The target is a cupin type-1 domain-containing protein from the fungus Saitozyma, and the sequence used here may be just one domain of it.

Target sequence: MTGPVPYPHPLLSAEEIEAALVERKHPINSFASRTETCMSDMVGMRGFGVHFVRLKPGDESTQIHYHLQNSEWIYILRGTANLQLLDCTTTPPGPGVDTFTSLSPDAIEHVPVKQGDFVGFQAGPMAGRYAHSMKAGIEGLEYLMGGDRGEVDVCCYPT

The starting design is a 64-residue minibinder: MTLKEAIDNAYLYRASVDILLKGGIYTIILTNPKAKELIKVEDPSLQEAADVFVAKYKEWRRQQ

The predicted pose of the binder on its target:
Amino acid sequence: MTGPVPYPHPLLSAEEIEAALVERKHPINSFASRTETCMSDMVGMRGFGVHFVRLKPGDESTQIHYHLQNSEWIYILRGTANLQLLDCTTTPPGPGVDTFTSLSPDAIEHVPVKQGDFVGFQAGPMAGRYAHSMKAGIEGLEYLMGGDRGEVDVCCYPT
Amino acid sequence: MTLKEAIDNAYLYRASVDILLKGGIYTIILTNPKAKELIKVEDPSLQEAADVFVAKYKEWRRQQ
Repeated sequence: MTGPVPYPHPLLSAEEIEAALVERKHPINSFASRTETCMSDMVGMRGFGVHFVRLKPGDESTQIHYHLQNSEWIYILRGTANLQLLDCTTTPPGPGVDTFTSLSPDAIEHVPVKQGDFVGFQAGPMAGRYAHSMKAGIEGLEYLMGGDRGEVDVCCYPT
Repeated sequence: MTLKEAIDNAYLYRASVDILLKGGIYTIILTNPKAKELIKVEDPSLQEAADVFVAKYKEWRRQQ
């Protein structure tokens, strides 16, 4: 392993991004697999993350979740998806809280998203209002995903 | 060493740290660039999970 590049060139070409994509499986959801790279890391940015992400048709992006500290945004580049939203503010996860076994599948709101759509998730005391994940449509999905990277963050999984 | 210091230090070894909360249990995971899990700690207390993680991280570091 060589030392860090002190100030890498700021441009990533589309070809460089494609060559850097790696398939990653979600640590707690075996149906969530995505092909991605962190473009911000590749150009030496700190405190801020931007990923290019690709999903195969029908694949899930993550497990439904929200972040306590780091806000997150998504911009759809190609394809369609079912955005899944869950309001956790009435039964928040935490020490002593049940495992959400009382949550109905009908509690999940399903919102179609398409090329050009933007979705933003503010961290903080109300982050659990819109716990989220996506399931790619029949053509698959490509999107940018980014957000804060300044603090120790906890990713909460109500399901 | 604090948990944040360990996270920042892991970056120097091209490793990442994730903190998950599910079912009232905190999980702290160290993963290498090939997505291999190197350390996994679980505890209902974030502070206890962090303390154990930092101790295991220091040991992992000594072996690098």

The site centers on the target's strand from V154 to Y157 and the loop before it, which carries V152. The binder's first strand pairs with this target strand through backbone hydrogen bonds, while its first helix rests on target V152. Every structure and outcome here is computed by a prediction model, and none comes from the bench. Each variant is made from, and compared with, the best design so far.

We begin with L to I at position 21, K to A at position 22 and A to E at position 35. Binder L21 hydrogen-bonds through its backbone to target C155 and Y157 and lies against C156, binder K22 leans on target Y157, and binder A35 grazes target R24. This mutant is predicted to bind far less avidly. No reliable pose emerges, perhaps because neighboring side chains on the pairing strand change together.

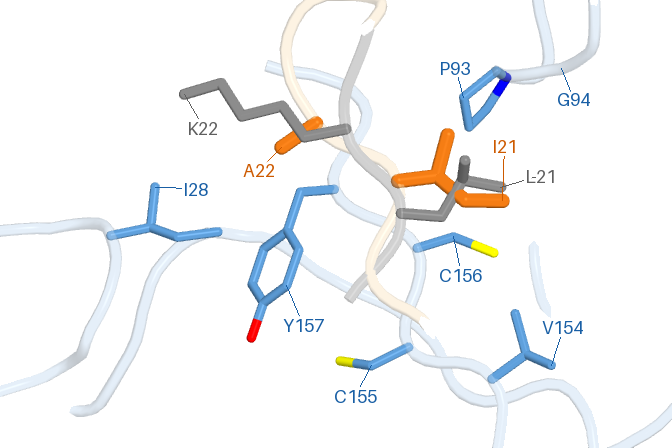
L to I at position 21 and K to A at position 22 near target C155, C156 and Y157, with old side chains gray, new ones orange and target residues blue. Only one of the repeated predictions is pictured each time, with dashes for its possible hydrogen bonds; some don't hold up in repeat predictions, and the text doesn't count them.

Now take I to A at position 19 and Y to W at position 26. Both original side chains cover target V154. Swapping these in is expected to leave a much weaker binder, which the model cannot place with confidence. Alanine may cover too little of that valine, or tryptophan may crowd it.

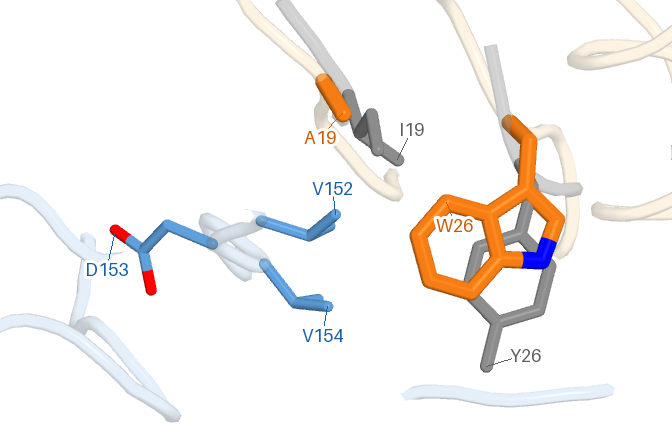
I to A at position 19 and Y to W at position 26, near target V152 and V154.

The next variant has K to R at position 22, where the lysine rests on target Y157, and P to K at position 44, where the proline skims target P95. The interface is predicted to bind better, and both substitutions are kept. Binder R22 reaches target I28, F100, Y157 and T159 and hydrogen-bonds to the T159 backbone, while binder G24 gains backbone bonds to target G96 and V97. Since binder K44 remains peripheral, arginine's long reach and broad hydrogen-bonding tip are the likelier explanation.

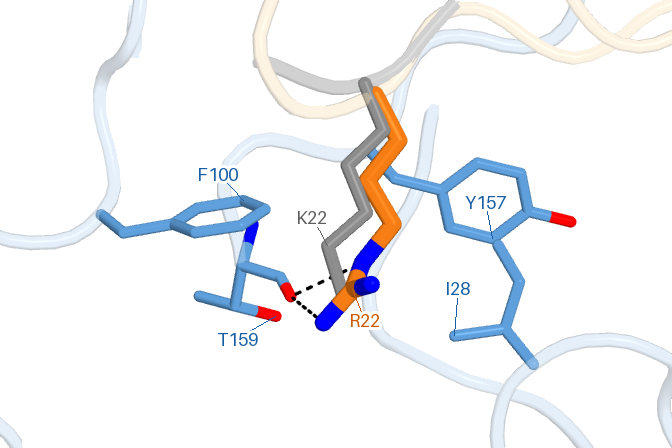
K to R at position 22, with target I28, F100, Y157 and T159.

Consider L to E at position 3 and I to Q at position 29. The leucine brushes target V152, and the isoleucine sits on target P27. The mutant should, by prediction, bind far less avidly, and it has no dependable pose. Both substitutions bring polar groups to nonpolar surfaces, which may cost more in lost hydration than it repays.

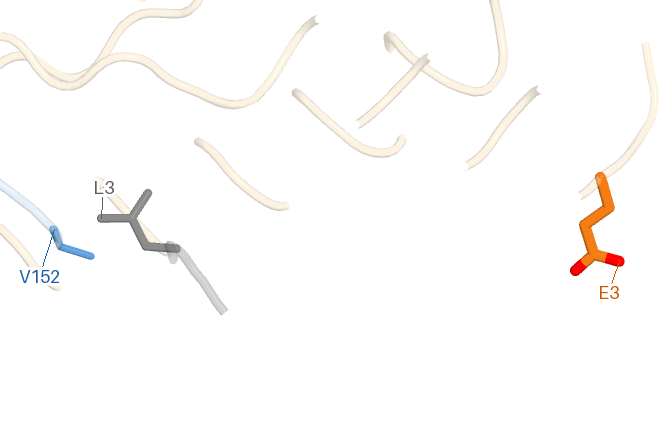
L to E at position 3 beside target V152, with the variant laid onto the earlier design's pose.

Next come D to A at position 8, which has no lasting target contact, and L to Q at position 21, where leucine nestles against target P93, G94 and C156. The result is a weaker predicted binder. Binder Q21 keeps the strand pairing but leaves target P93 and G94, the pose shifts, and binder Y11 loses target D41. A polar amide probably suits this spot less well than leucine.

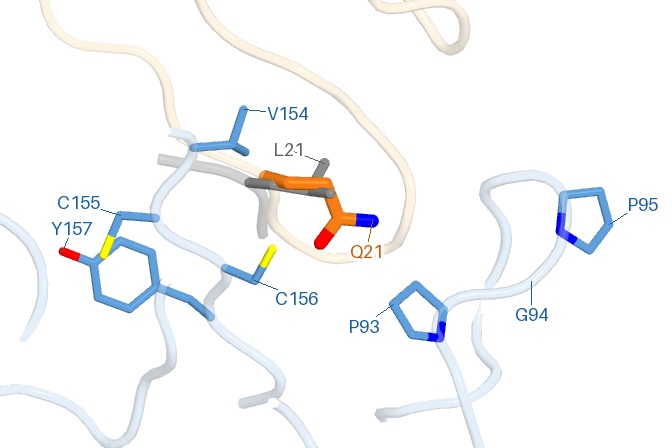
L to Q at position 21, with target P93, G94 and C156.

Another variant combines Y to H at position 11, L to A at position 12 and L to M at position 20. Binder Y11 hydrogen-bonds to target D41 and the M45 backbone, binder L12 grazes target P4 and R46, and binder L20 covers target P27, I28 and Y157. The modelled interface binds better, and all three carry forward. Binder H11 now lies against target R149, A12 settles on target P4, and M20 keeps leucine's partners. The bonds from binder G24 disappear, but binder L3 closes on target V152. Smaller side chains may let the helix seat better, though no substitution is tested alone.

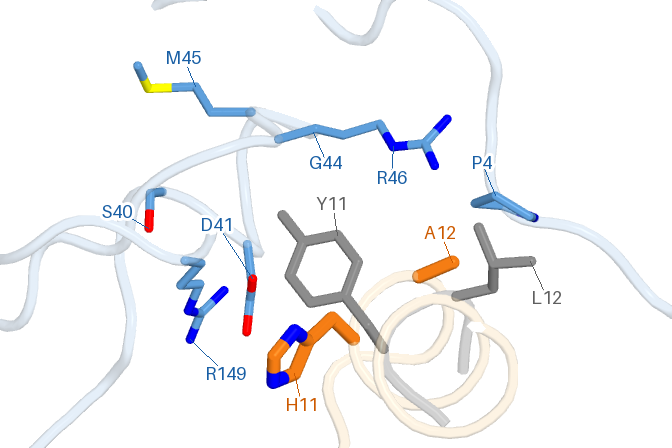
Y to H at position 11 and L to A at position 12, with target P4, D41, M45, R46 and R149.

Back on the strand, we have I to L at position 19, over target V154, and L to I at position 21, over target C156. This mutant is expected to bind less avidly. The backbone pairing survives, but binder Y26 slips off target V154. These are isomers, so the likely issue is shape: moving a branch changes how neighbors fit.

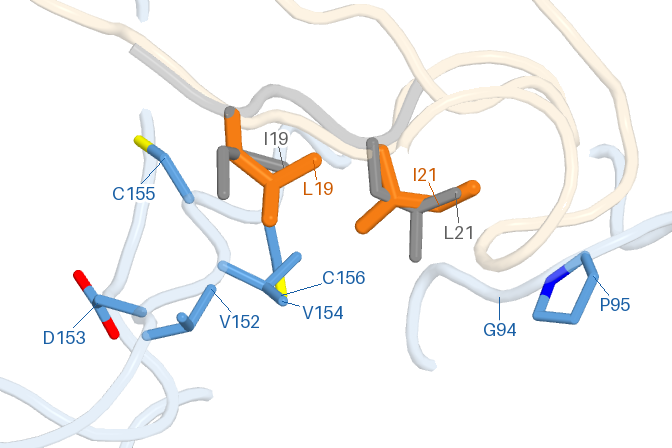
I to L at position 19 and L to I at position 21, with target V154, C155 and C156.

Now try M to L at position 20 and R to H at position 22. Both existing residues touch target I28 and Y157, and the arginine bonds to the backbone of target T159. Swapping these in leaves a roughly equal binder in the prediction. Leucine keeps methionine's partners and histidine keeps the hydrogen bond, suggesting that each can do the same job.

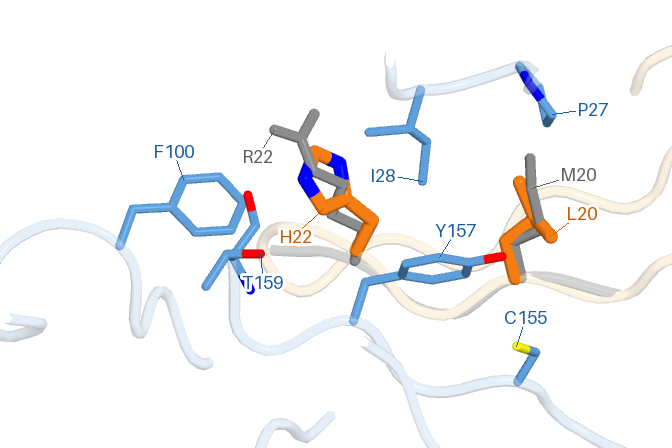
M to L at position 20 and R to H at position 22, with target P27, I28, Y157 and T159.

Two loop substitutions follow: R to Q at position 14, lightly touching target D41 and M42, and P to V at position 33, lightly touching target V22 and R24. Predicted binding is essentially no different. Binder Q14 sits closer against the same partners and V33 stays marginal, so the arginine's charge seems dispensable.

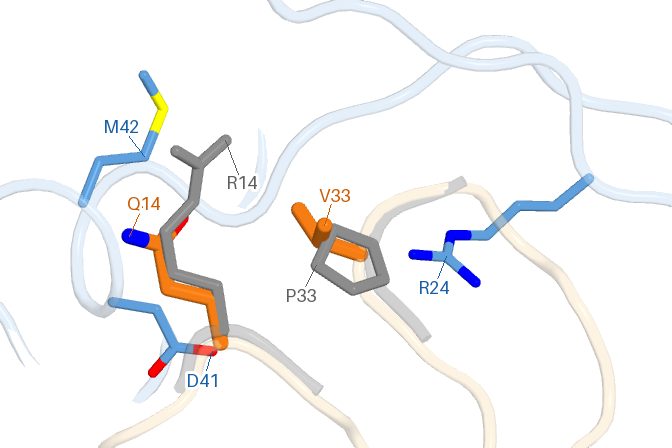
R to Q at position 14 and P to V at position 33, with target R24, D41 and M42.

In the first helix, take L to P at position 3 and I to L at position 7, both resting on target V152. The mutant is predicted to bind far less avidly. Binder L7 holds that contact, but P3 does not, and the pose shifts, pulling binder K4 off target V152 and H11 off target R149. Thinner cover over the valine plausibly unseats the helix.

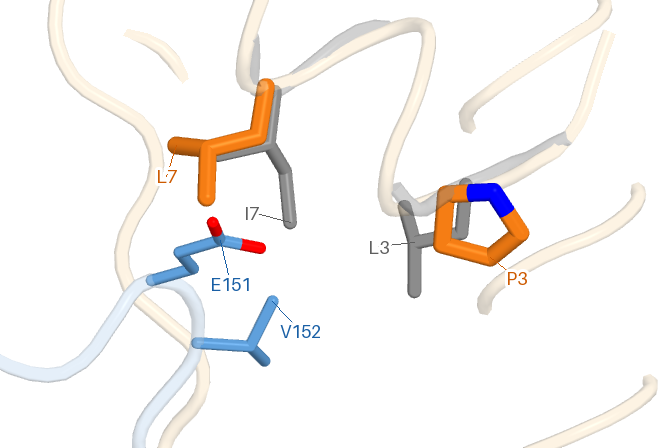
L to P at position 3 and I to L at position 7 near target E151 and V152, with the old binder laid onto the new pose.

The next set is G to P at position 24, I to V at position 29 and A to Y at position 35. The glycine skims the target loop from G94 to V97, the isoleucine meets target P27, and the alanine meets target R24. Together they give a binder of about equal predicted strength. Binder P24 reaches target T99, Y35 spreads over target V22, R24 and E36, and V29 loses target P27. Either these changes offset one another or these edges matter little.

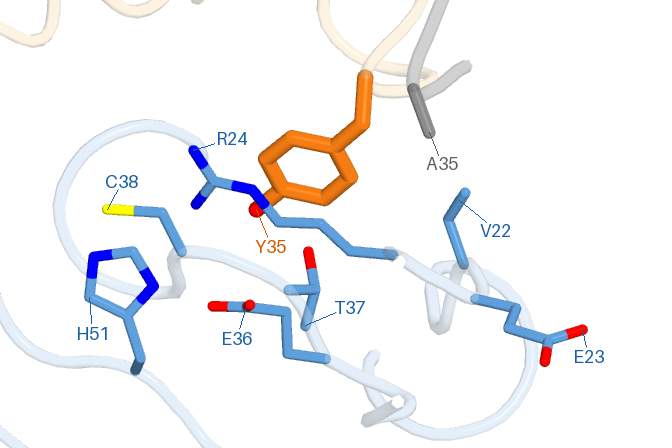
A to Y at position 35, with target V22, R24 and E36.

Consider S to E at position 16, which just reaches target R24, and I to V at position 19, on target V154. The interface binds better in the model, and both are kept. Binder E16 lies against target R24, although near the like charge of D41, and binder V19 retains isoleucine's contacts. Binder K4 gains a hydrogen bond to the backbone of target R149, and H11 gains one to target D41. Valine is smaller yet still branched next to the backbone, which may draw the helix closer, but glutamate's attraction to arginine could also contribute.

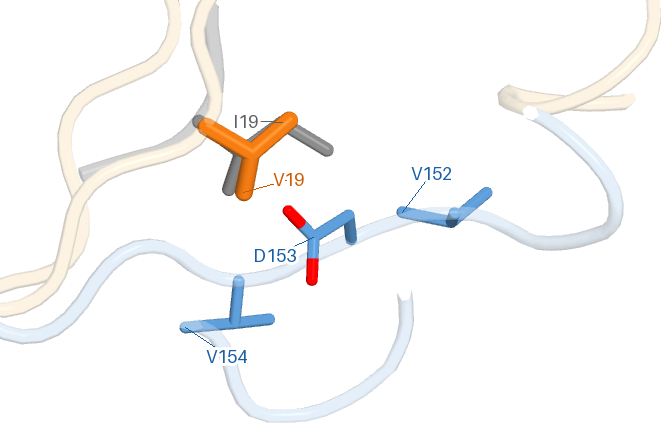
I to V at position 19, with target V152, D153 and V154.

Next are A to Q at position 15, which brushes target D41, and W to Y at position 60, which has no persistent contact. The mutant is expected to bind about as well as the best design so far. Neither new residue engages the target steadily, which probably explains the indifference.

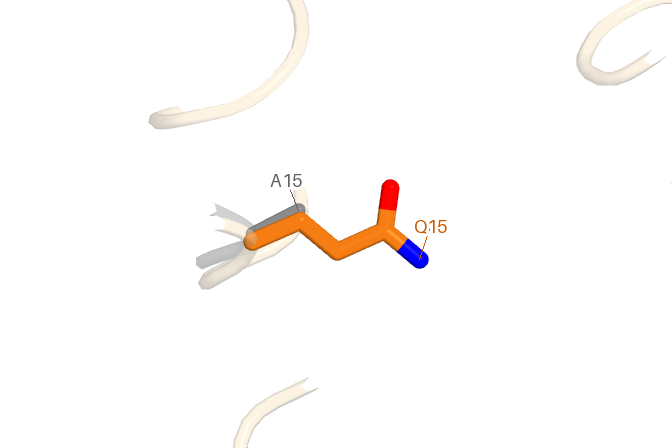
A to Q at position 15, with no target residue near enough to draw.

We turn to A to V at position 12, R to M at position 22 and G to F at position 23. The alanine touches target P4, the arginine bonds to the backbone of target T159, and the glycine has no steady partner. These leave a much weaker predicted binder. Binder M22 still covers target I28 and Y157 but loses the hydrogen bond, F23 hardly meets the target, and V12 stays on target P4 while Y13 leaves it. The missing bond, lost glycine flexibility or crowding at position 12 could each be responsible.

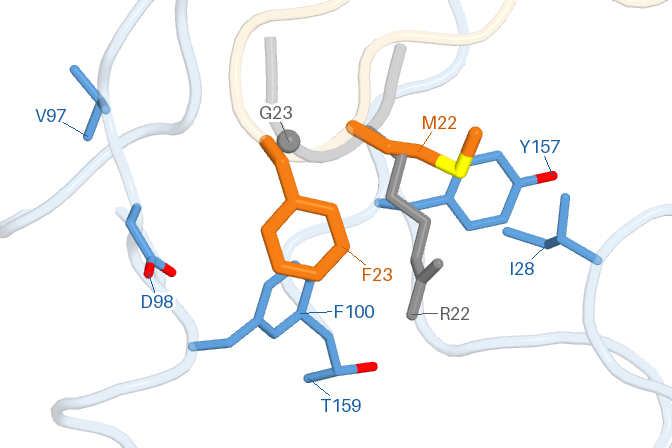
R to M at position 22 and G to F at position 23, with target I28, D98, Y157 and T159.

Now take A to L at position 12, E to Q at position 16 and I to T at position 29, which meet target P4, R24 and P27 respectively. The computed interface binds worse. Binder L12 keeps its partner, Q16 only grazes target R24, and T29 leaves target P27. Valine at position 29 lost that contact without evident cost, so suspicion falls more on the missing charge or the bulkier leucine.

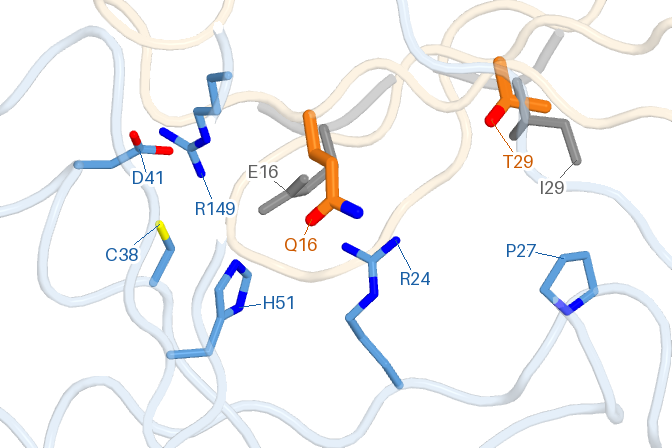
E to Q at position 16 and I to T at position 29, with target R24, P27 and D41.

Elsewhere we have P to A at position 33, which skims target V22, and K to P at position 44, which has no regular partner. Predicted avidity stays about the same. Both new residues remain at the fringe, so the latter substitution, which restores the starting proline, supports arginine 22 as the source of the earlier gain.

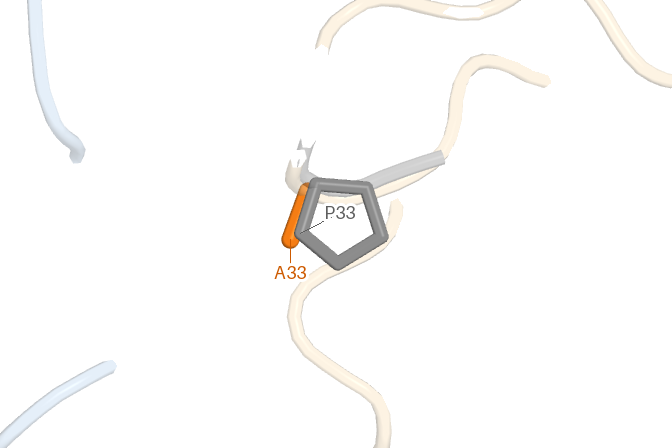
P to A at position 33, with no target residue near enough to draw.

Consider H to Q at position 11, V to I at position 19 and M to L at position 20. The histidine bonds to target D41 and rests on R149, the valine covers target V154, and the methionine spans target P27, I28 and Y157. This is expected to be a far weaker binder. Binder Q11 keeps the hydrogen bond but loses the packing, I19 keeps its contacts, L20 leaves target I28, and K4 lets go of target R149 and E151. Leucine 20 was tolerated earlier, so losing the ring and enlarging position 19 are the likelier causes.

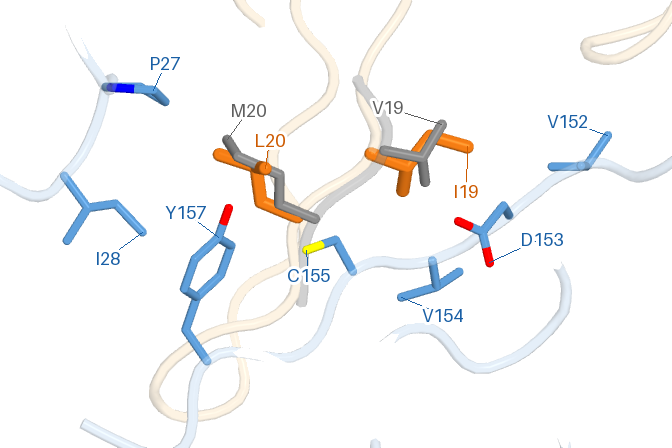
V to I at position 19 and M to L at position 20, with target P27, I28, V154 and Y157.

The best design overall therefore carries H11, A12, E16, V19, M20, R22 and K44. It has a confidently modelled interface and is predicted to bind far better than the start.

Final sequence: MTLKEAIDNAHAYRAEVDVMLRGGIYTIILTNPKAKELIKVEDKSLQEAADVFVAKYKEWRRQQ

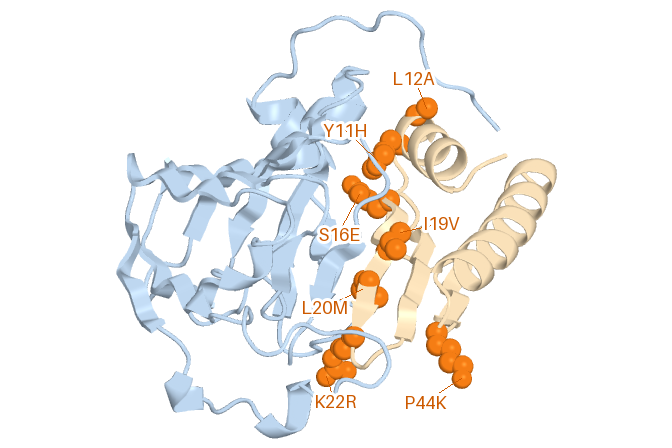
The final complex, with the target pale blue, the binder pale orange and side chains that differ from the start as orange spheres.

The predictions favor a binder strand that pairs with target C155 and Y157, with valine at binder position 19, methionine or leucine at 20, and leucine at 21. Position 22 does best with arginine or histidine, which can both rest on target Y157 and bond to the T159 backbone. On the helix, they favor binder L3, K4 and I7 around target V152, histidine at 11 between target D41 and R149, and a small residue at 12. Glutamate at binder position 16 appears to suit target R24, while positions 15, 33, 44 and 60 look permissive.

Most of this evidence comes from combined substitutions, so the warnings are inferences too. The predictions disfavor polar residues or proline in place of the leucines at binder positions 3 and 21, altered branching at 19 and 21, added bulk at 12 or 23, and a side chain at 22 that cannot make the hydrogen bond.